Engineer: The target is the MpsC domain-containing protein of a Na+-translocating, membrane potential-generating system from Thermoanaerobacteraceae, possibly just one domain of it. Target sequence: MKGMLESKINEEMIKITKEAIGRGAEAAKTRICEDMIIVRLSKSLTHEERQIISTAEGKRLVKELRQLLDEILKPKFTEMIMRLTGCQVVGIYRDINPEKGEYVYLFILDKNLEEDLKSR
What does the site look like?

Analyst: It is a mixed surface. Helices supply greasy side chains such as Met4, Leu5, Met82 and Leu84, interspersed with charged ones such as Lys8, Glu79 and Arg83. Loops around Gly86 to Gln88 and Asp110 to Lys111 border it, as do the two chain ends, Met1 and Arg120.

Engineer: The binder is a nanobody, and it is the first baseline. Starting sequence: QVQLVESGGGLVQAGGSLRLSCAASGSISRIFNEGWYRQAPGKQRELVAAIMGNGSPRYADSVKGRFTISRDNAKNTVYLQMNSLKPGDTAVYYCNLHAFEDDDLDDYWGQGTQVTVSS
What can be read from it?

Analyst: Little so far, because its predicted placement on the target isn't reliable enough to read contacts from. Everything here, structures and outcomes alike, is calculated rather than measured.

Engineer: The first variant has four mutations: Asn54 to Gln in CDR2, and Phe100 to Asn, Asp102 to Ser and Asp107 to Leu in CDR3. Is it a stronger binder?

Analyst: No, it's predicted to be a weaker one, so the baseline stays. Neither version has a dependable pose, so no contacts explain the drop. The mutations remove an aromatic ring at 100 and negative charges at 102 and 107, but nothing shows which of these matters.

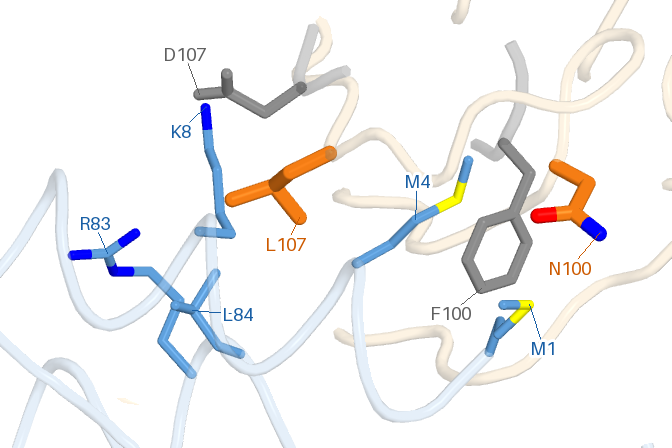
Phe100 to Asn and Asp107 to Leu near target residues Met1, Met4, Lys8, Arg83 and Leu84; the old side chains are gray, the new ones orange and the target's residues blue. These views use one predicted model apiece and draw its polar contacts as dashes; the description keeps to bonds found in a majority of the models.

Engineer: Next, from the same baseline, Arg30 to Lys in CDR1 with Asn54 to Val in CDR2. Tell me plainly whether the pair helps or harms binding.

Analyst: It harms it, by prediction, and the baseline stays. Lys30 keeps the positive charge, while Val54 swaps a polar side chain for a greasy one. The poses are still too uncertain to say what either residue does at the target, so the result has no structural explanation.

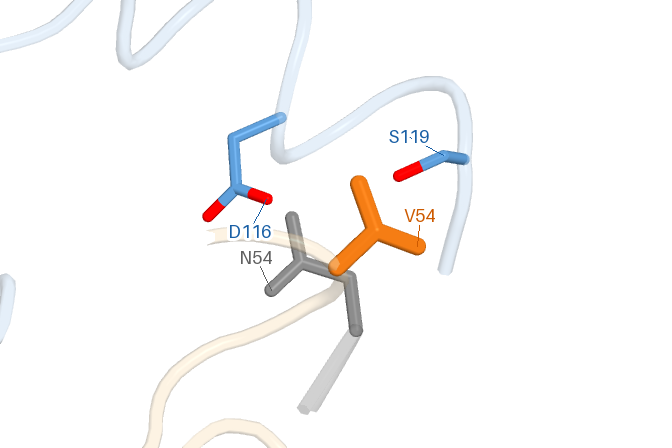
Asn54 to Val, with the old binder laid onto the new pose, near target residues Asp116 and Ser119.

Engineer: Now Met52 to Leu, Ser56 to Lys and Arg58 to Tyr in CDR2, plus Leu105 to Phe in CDR3. Would these make the binder better?

Analyst: Probably, yes, and by a wide margin; this variant becomes the baseline. A readable interface appears. Leu52 rests against the target's Gly86 and Gln88, and Tyr58 covers Met82. Phe105 sits among Met1, Met4, Leu5 and Lys8, and its backbone hydrogen-bonds to Lys8. Lys56 only grazes Gln88. The likely reason is that greasy and aromatic side chains suit the target's exposed methionines and leucine. The four mutations come together, though, so none can claim the gain.

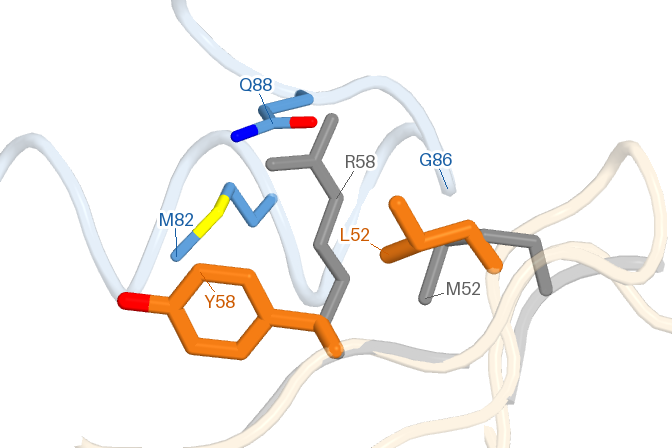
Met52 to Leu and Arg58 to Tyr, with the old binder laid onto the new pose, near target residues Met82, Gly86 and Gln88.

Engineer: On that new baseline, Phe32 to Lys in CDR1, Leu52 to Asp and Gly53 to Arg in CDR2, and Phe100 to Trp in CDR3. Is binding to the target worse or better?

Analyst: Worse, and predicted to be much worse; the baseline stays. There, Phe32 touches the target's Thr85 and Leu117, Leu52 covers Gly86 and Gln88, and Phe100 lies on Met1 and Met4. Gly53 pairs backbone to backbone with Gly86. The variant has no reliable pose, so none of these contacts can be confirmed in it. One plausible cause is that Lys32 and Asp52 put charges where uncharged, greasy side chains had been making contact. The separate effects of Arg53 and Trp100 can't be judged here.

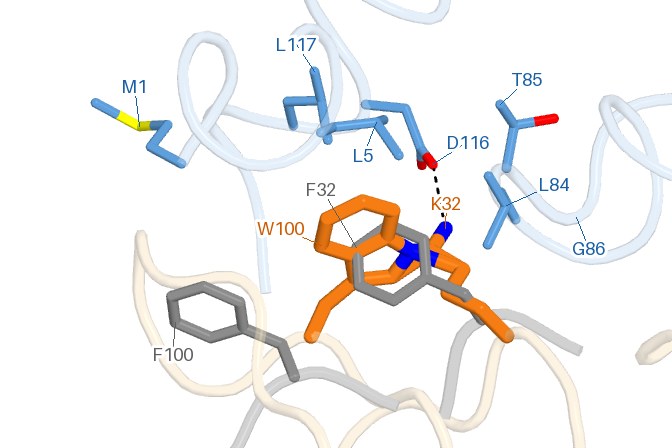
Phe32 to Lys and Phe100 to Trp near target residues Met1, Leu5, Leu84, Thr85, Gly86, Asp116 and Leu117.

Engineer: From the same baseline, Phe32 to Leu in CDR1, Leu52 to Ser in CDR2, and Asn96 to Ser and His98 to Arg in CDR3. True or false: this would cost the binder some of its binding to the target?

Analyst: True; a large loss is predicted, and the baseline stays. Besides the roles of Phe32 and Leu52, the baseline has Asn96 against the target's Arg83, while the side chain of His98 hydrogen-bonds to the backbone of Leu84 and lies against that residue. No trustworthy pose survives the changes. Ser52 is small and polar, so losing leucine's greasy bulk may contribute, but the group can't be untangled.

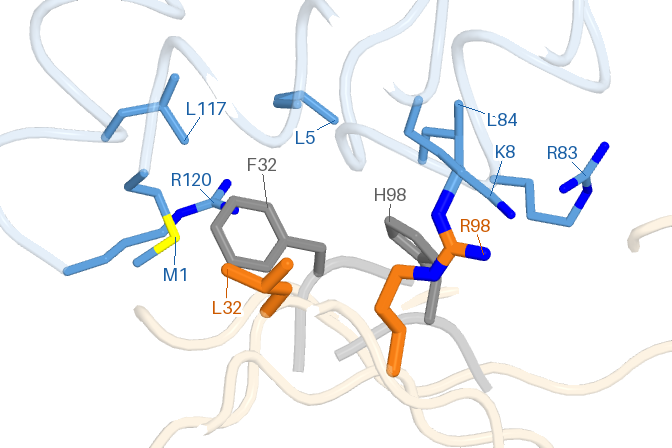
Phe32 to Leu and His98 to Arg near target residues Met1, Leu5, Lys8, Arg83, Leu84, Leu117 and Arg120.

Engineer: Two neighbors in CDR1 next: Phe32 to Asn and Asn33 to Met. Is this variant a stronger binder?

Analyst: Yes, it's predicted to be stronger, and it becomes the baseline. Phe32 had touched Thr85 and Leu117. Asn32 instead hydrogen-bonds through its side chain to the backbone of the target's Arg83 and Leu84, and lies against Thr85 and Gly86. Position 33 already touched Arg83, and as methionine it also reaches Met82. The whole pose shifts: the binder's Tyr37 gains a hydrogen bond to Glu79 and Leu52 reaches Met82, while Arg30 loses its salt bridge with Asp116. A likely factor is that asparagine's polar side chain can form hydrogen bonds that phenylalanine's cannot. The two mutations still share the credit.

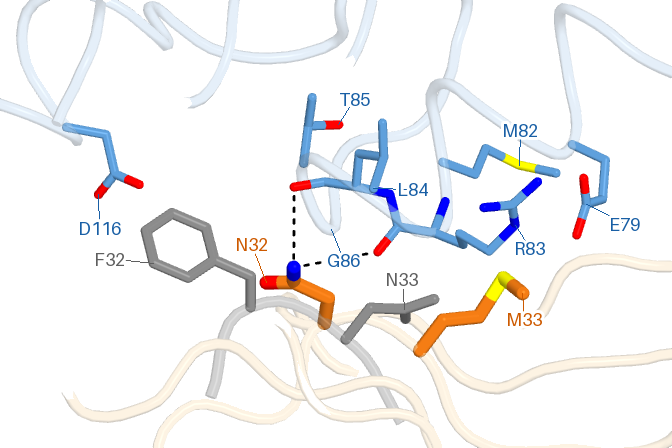
Phe32 to Asn and Asn33 to Met near target residues Glu79, Met82, Arg83, Leu84, Thr85, Gly86 and Asp116.

Engineer: On this baseline, Arg30 to Gln in CDR1, Leu52 to Ile and Tyr58 to Gly in CDR2, and Phe105 to Val in CDR3. Tell me plainly whether they help or harm.

Analyst: They harm it, and the predicted drop is large, so the baseline stays. In the baseline, Leu52 touches the target's Met82 and Gln88, Tyr58 covers Met82, and Phe105 nestles among Leu5, Lys8 and Leu84. Arg30 sits near Arg120, a like charge. The variant loses its dependable pose. Glycine has no side chain to cover Met82, which probably hurts, though the smaller Val105 could matter as much.

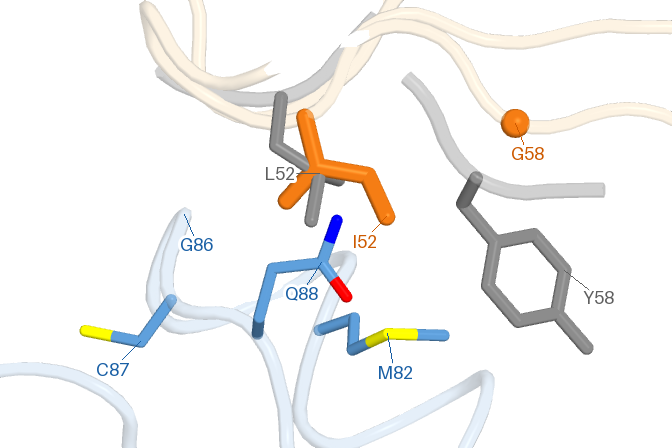
Leu52 to Ile and Tyr58 to Gly near target residues Met82, Gly86, Cys87 and Gln88.

Engineer: A single mutation now, Asn32 to Arg in CDR1. Would it make the binder better?

Analyst: Probably not; it looks worse, and the baseline stays. Arg32 keeps a side-chain hydrogen bond to the backbone of the target's Leu84 and rests against that residue. It gives up the bond to Arg83's backbone and the contacts with Thr85 and Gly86. It also brings a positive charge close to the target's Arg120, and that repulsion is a reasonable explanation. With only one mutation, the loss belongs to this position.

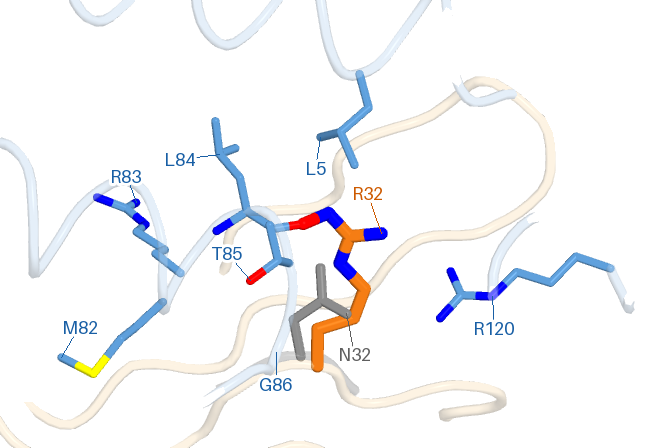
Asn32 to Arg near target residues Leu5, Met82, Arg83, Leu84, Thr85, Gly86 and Arg120.

Engineer: Next, Met33 to Ser in CDR1, Tyr58 to Asn in CDR2, and Phe100 to Tyr and Phe105 to Val in CDR3. Is binding worse or better?

Analyst: Much worse, according to the predictions, and the baseline stays. Before the change, Met33 touches the target's Met82 and Arg83, Tyr58 covers Met82, Phe100 lies on Met1 and Met4, and Phe105 contacts Leu5, Lys8 and Leu84. Afterward no pose is reliable. The mutations at 33, 58 and 105 all shrink a contacting side chain, so lost greasy surface is the likely theme, without a single culprit.

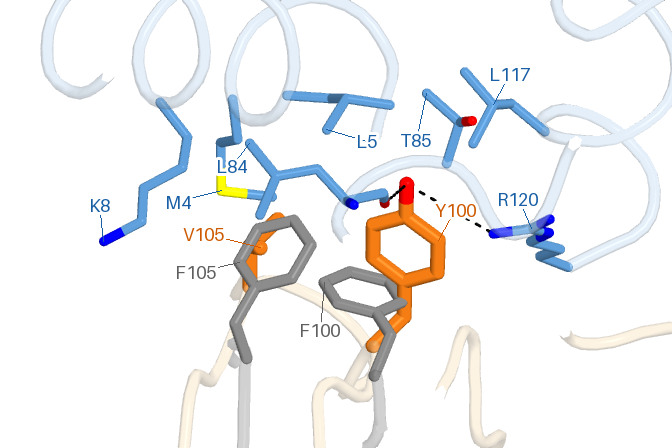
Phe100 to Tyr and Phe105 to Val near target residues Met4, Leu5, Lys8, Leu84, Thr85, Leu117 and Arg120.

Engineer: Arg30 to Lys and Asn32 to Phe in CDR1, with Leu52 to Tyr and Tyr58 to His in CDR2. True or false: this variant would cost the binder some of its binding?

Analyst: True; much of it is predicted to be lost, and the baseline stays. Phe32 restores the starting residue, whose side chain can't make the hydrogen bonds Asn32 gives to the backbone of Arg83 and Leu84. That may be part of the cost. Leu52 and Tyr58, which both meet Met82 in the baseline, change too, and the variant has no trustworthy pose to divide the blame.

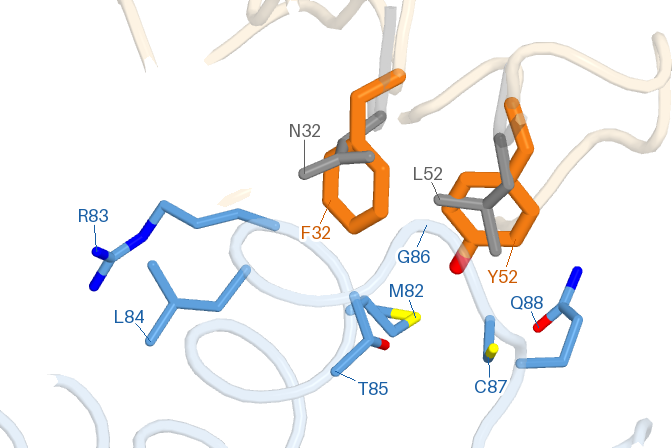
Asn32 to Phe and Leu52 to Tyr, with the variant laid onto the earlier design's pose, near target residues Met82, Arg83, Leu84, Thr85, Gly86, Cys87 and Gln88.

Engineer: Asn32 to Ser in CDR1, Tyr58 to Trp in CDR2, and His98 to Gln and Asp103 to Asn in CDR3. Is this one a stronger binder?

Analyst: No, it's predicted to be far weaker, and the baseline stays. In the baseline, His98 now lies against the target's Arg83 and Asp103 against Met4, alongside the familiar roles of Asn32 and Tyr58. These swaps look fairly conservative: serine is still polar and tryptophan still aromatic. With no reliable pose for the variant, the contacts don't explain so large a drop.

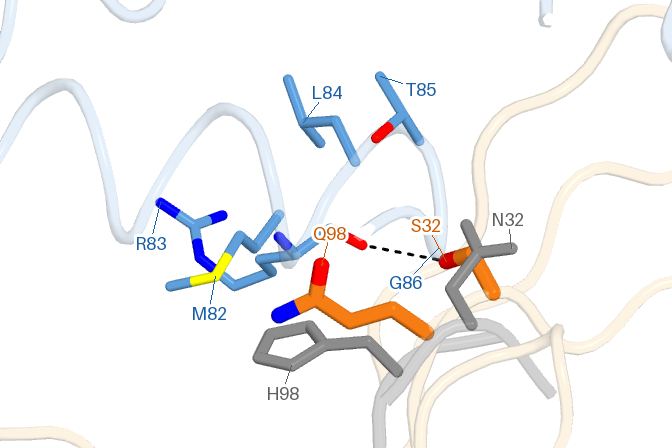
Asn32 to Ser and His98 to Gln near target residues Met82, Arg83, Leu84, Thr85 and Gly86.

Engineer: Gly53 to Arg in CDR2 appeared earlier within a group of four. Tell me plainly whether it helps or harms on its own, on the current baseline.

Analyst: It helps, by prediction, and the variant becomes the baseline. The backbone pairing with the target's Gly86 survives, and the new side chain adds contact with Gly86 and Arg120. Arginine beside arginine is a like-charge pairing, so the added contact presumably outweighs some repulsion. This gain does belong to one mutation.

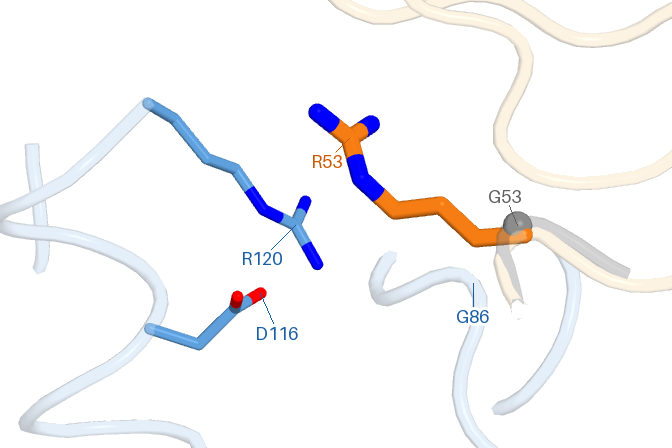
Gly53 to Arg near target residues Gly86, Asp116 and Arg120.

Engineer: On that baseline, two CDR3 mutations: His98 to Asn and Asp104 to Glu. Would they make the binder better?

Analyst: Probably not; it looks worse, and the baseline stays. Asn98 still lies against the target's Arg83, as His98 did, and position 104 has no lasting contact in either version. The contacts therefore leave the loss unexplained.

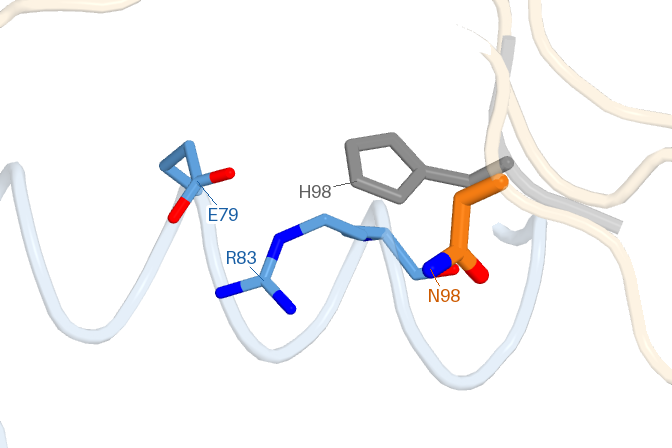
His98 to Asn near target residues Glu79 and Arg83.

Engineer: Ile28 to Val in CDR1 with Asp107 to Glu in CDR3. Is binding worse or better?

Analyst: Neither; it's predicted to be about unchanged, and the baseline stays. Neither position holds a steady contact with the target before or after. Both swaps are also mild, one greasy for greasy and the other acid for acid.

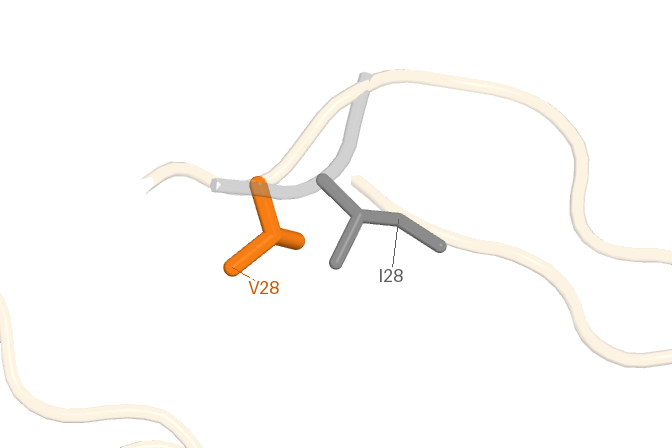
Ile28 to Val, with no target residue close enough to be drawn.

Engineer: Arg30 to Asn and Met33 to Gln in CDR1, Arg53 to Asn in CDR2, and His98 to Asn in CDR3. True or false: this would cost the binder some of its binding?

Analyst: True; the predicted loss is large, and the baseline stays. Here the pose can be read. Arg30 loses its contact with the target's Arg120. Gln33 keeps Arg83 but drops Met82, and Asn53 keeps Gly86 but drops Arg120. Asn98 still meets Arg83. The binder's Asp107 gains a salt bridge with Arg83, which evidently doesn't rescue the variant. Replacing greasy Met33 with a polar side chain beside Met82 is a plausible cost, but the four mutations aren't separated.

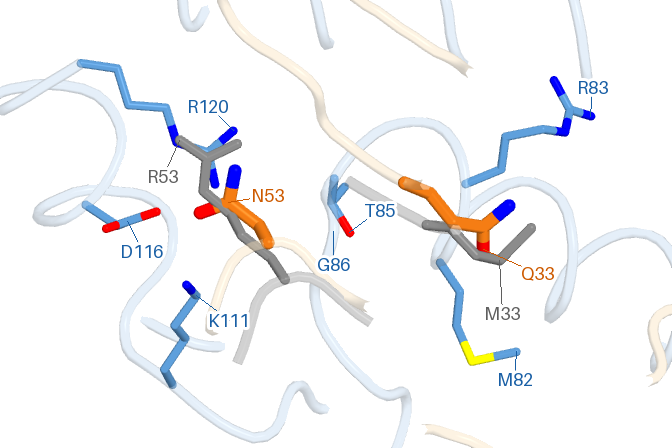
Met33 to Gln and Arg53 to Asn near target residues Met82, Arg83, Thr85, Gly86, Lys111, Asp116 and Arg120.

Engineer: Arg30 to Asn in CDR1, Asn54 to Gly in CDR2, and His98 to Asn and Phe100 to Ile in CDR3. Is the variant a stronger binder?

Analyst: Yes, stronger by prediction, and it becomes the baseline. The contacts are traded rather than simply added. Asn30 has only a marginal contact with the target's Arg120, and Gly54 gives up a hydrogen bond to Asp110. Asn98 stays on Arg83. Ile100 keeps Met1 but exchanges Met4 for Arg120. Elsewhere, Tyr37 gains a hydrogen bond to Arg83 and Leu52 regains Gly86, while Met33 loses Met82. Removing Arg30's positive charge from beside Arg120 may help, but the contacts don't settle which mutation matters.

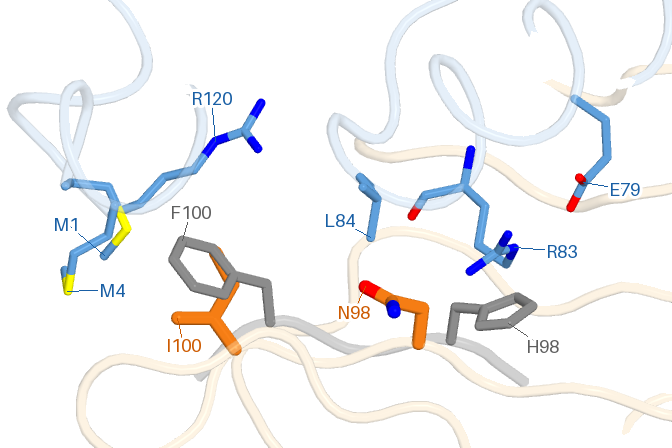
His98 to Asn and Phe100 to Ile near target residues Met1, Met4, Glu79, Arg83, Leu84 and Arg120.

Engineer: On the new baseline, one mutation in CDR1: Glu34 to Ile. Tell me plainly whether it helps or harms.

Analyst: Neither, really; predicted binding is about the same, and the baseline stays. Position 34 has no steady contact with the target as glutamate or as isoleucine. That fits the flat result, even though a charged side chain becomes a greasy one.

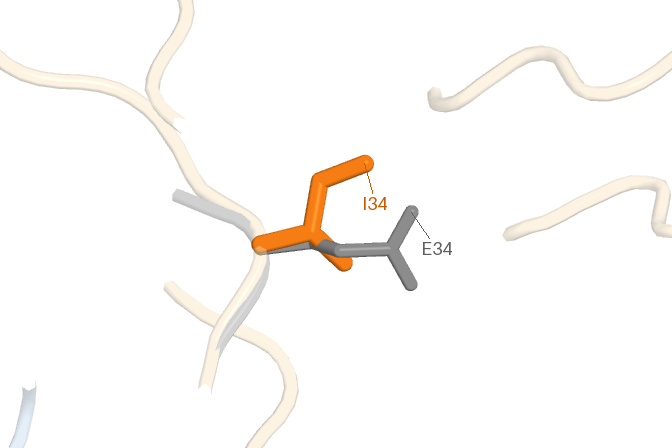
Glu34 to Ile, with no target residue close enough to be drawn.

Engineer: Leu52 to Ala in CDR2, with Ile100 to Met, Phe105 to Tyr and Asp107 to Tyr in CDR3. Would this make the binder better?

Analyst: Probably not; it looks far worse, and the baseline stays. Ala52 loses the target's Met82 and only skims Gly86 and Gln88. Met100 leaves Met1 and Arg120 for Met4. Tyr105 touches Leu84 instead of Met4, Leu5 and Lys8. Asp107 has a salt bridge with Arg83 in the baseline, and tyrosine carries no negative charge to replace it, which probably costs something. Met33 does regain Met82, but that isn't enough.

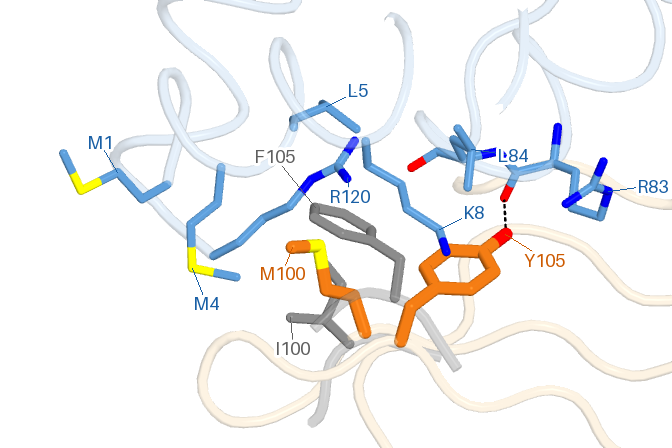
Ile100 to Met and Phe105 to Tyr near target residues Met1, Met4, Leu5, Lys8, Arg83, Leu84 and Arg120.

Engineer: Ile28 to Val again, this time alone. Is binding worse or better?

Analyst: Neither; it's predicted to be about the same, and the baseline stays. Position 28 still has no steady contact with the target, and valine is only slightly smaller than isoleucine.

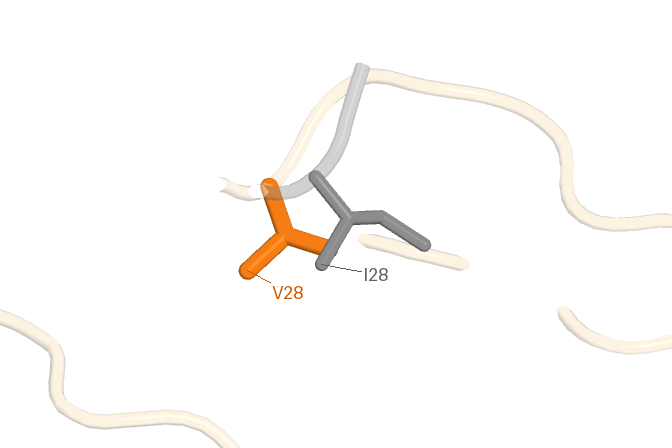
Ile28 to Val on its own, with no target residue close enough to be drawn.

Engineer: That is the last variant. Which design is the overall best?

Analyst: It is the variant that brought in Asn30, Gly54, Asn98 and Ile100, on top of the earlier gains. It is predicted to bind far better than the start, with a confident modelled interface. Final sequence: QVQLVESGGGLVQAGGSLRLSCAASGSISNINMEGWYRQAPGKQRELVAAILRGGKPYYADSVKGRFTISRDNAKNTVYLQMNSLKPGDTAVYYCNLNAIEDDDFDDYWGQGTQVTVSS

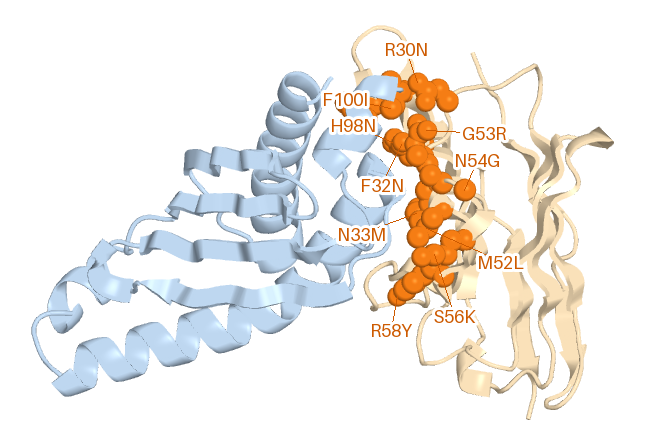
The whole final complex, with the target in pale blue, the binder in pale orange and the side chains that differ from the start as orange spheres.

Engineer: So what does this target want from a binder?

Analyst: The predictions favor greasy side chains over its methionines and leucines. Leu52 covers Met82, Gly86 and Gln88, Tyr58 covers Met82, and Phe105 fills the space by Met4, Leu5 and Lys8. Every later variant that changes any of these three does far worse, even with similar residues, but always with other mutations alongside. Position 100 seems to want a greasy residue too, and isoleucine is the best seen.

Around that core, polar groups need exact partners. Asn32 suits the backbone near Leu84, and arginine there is worse on its own. Asp107 pairs with Arg83, and Lys56 ends up in a salt bridge with Asp110, though position 56 is tested only once. Arg53 is the clearest single gain, so positive charge near Arg120 isn't always bad; it seems to need enough contact in return.

What to avoid is charge or lost bulk in the greasy core, and several changes at once among contacting residues. Positions 28 and 34 look free to vary. Position 98 remains unsettled, because asparagine there appears in both better and worse groups.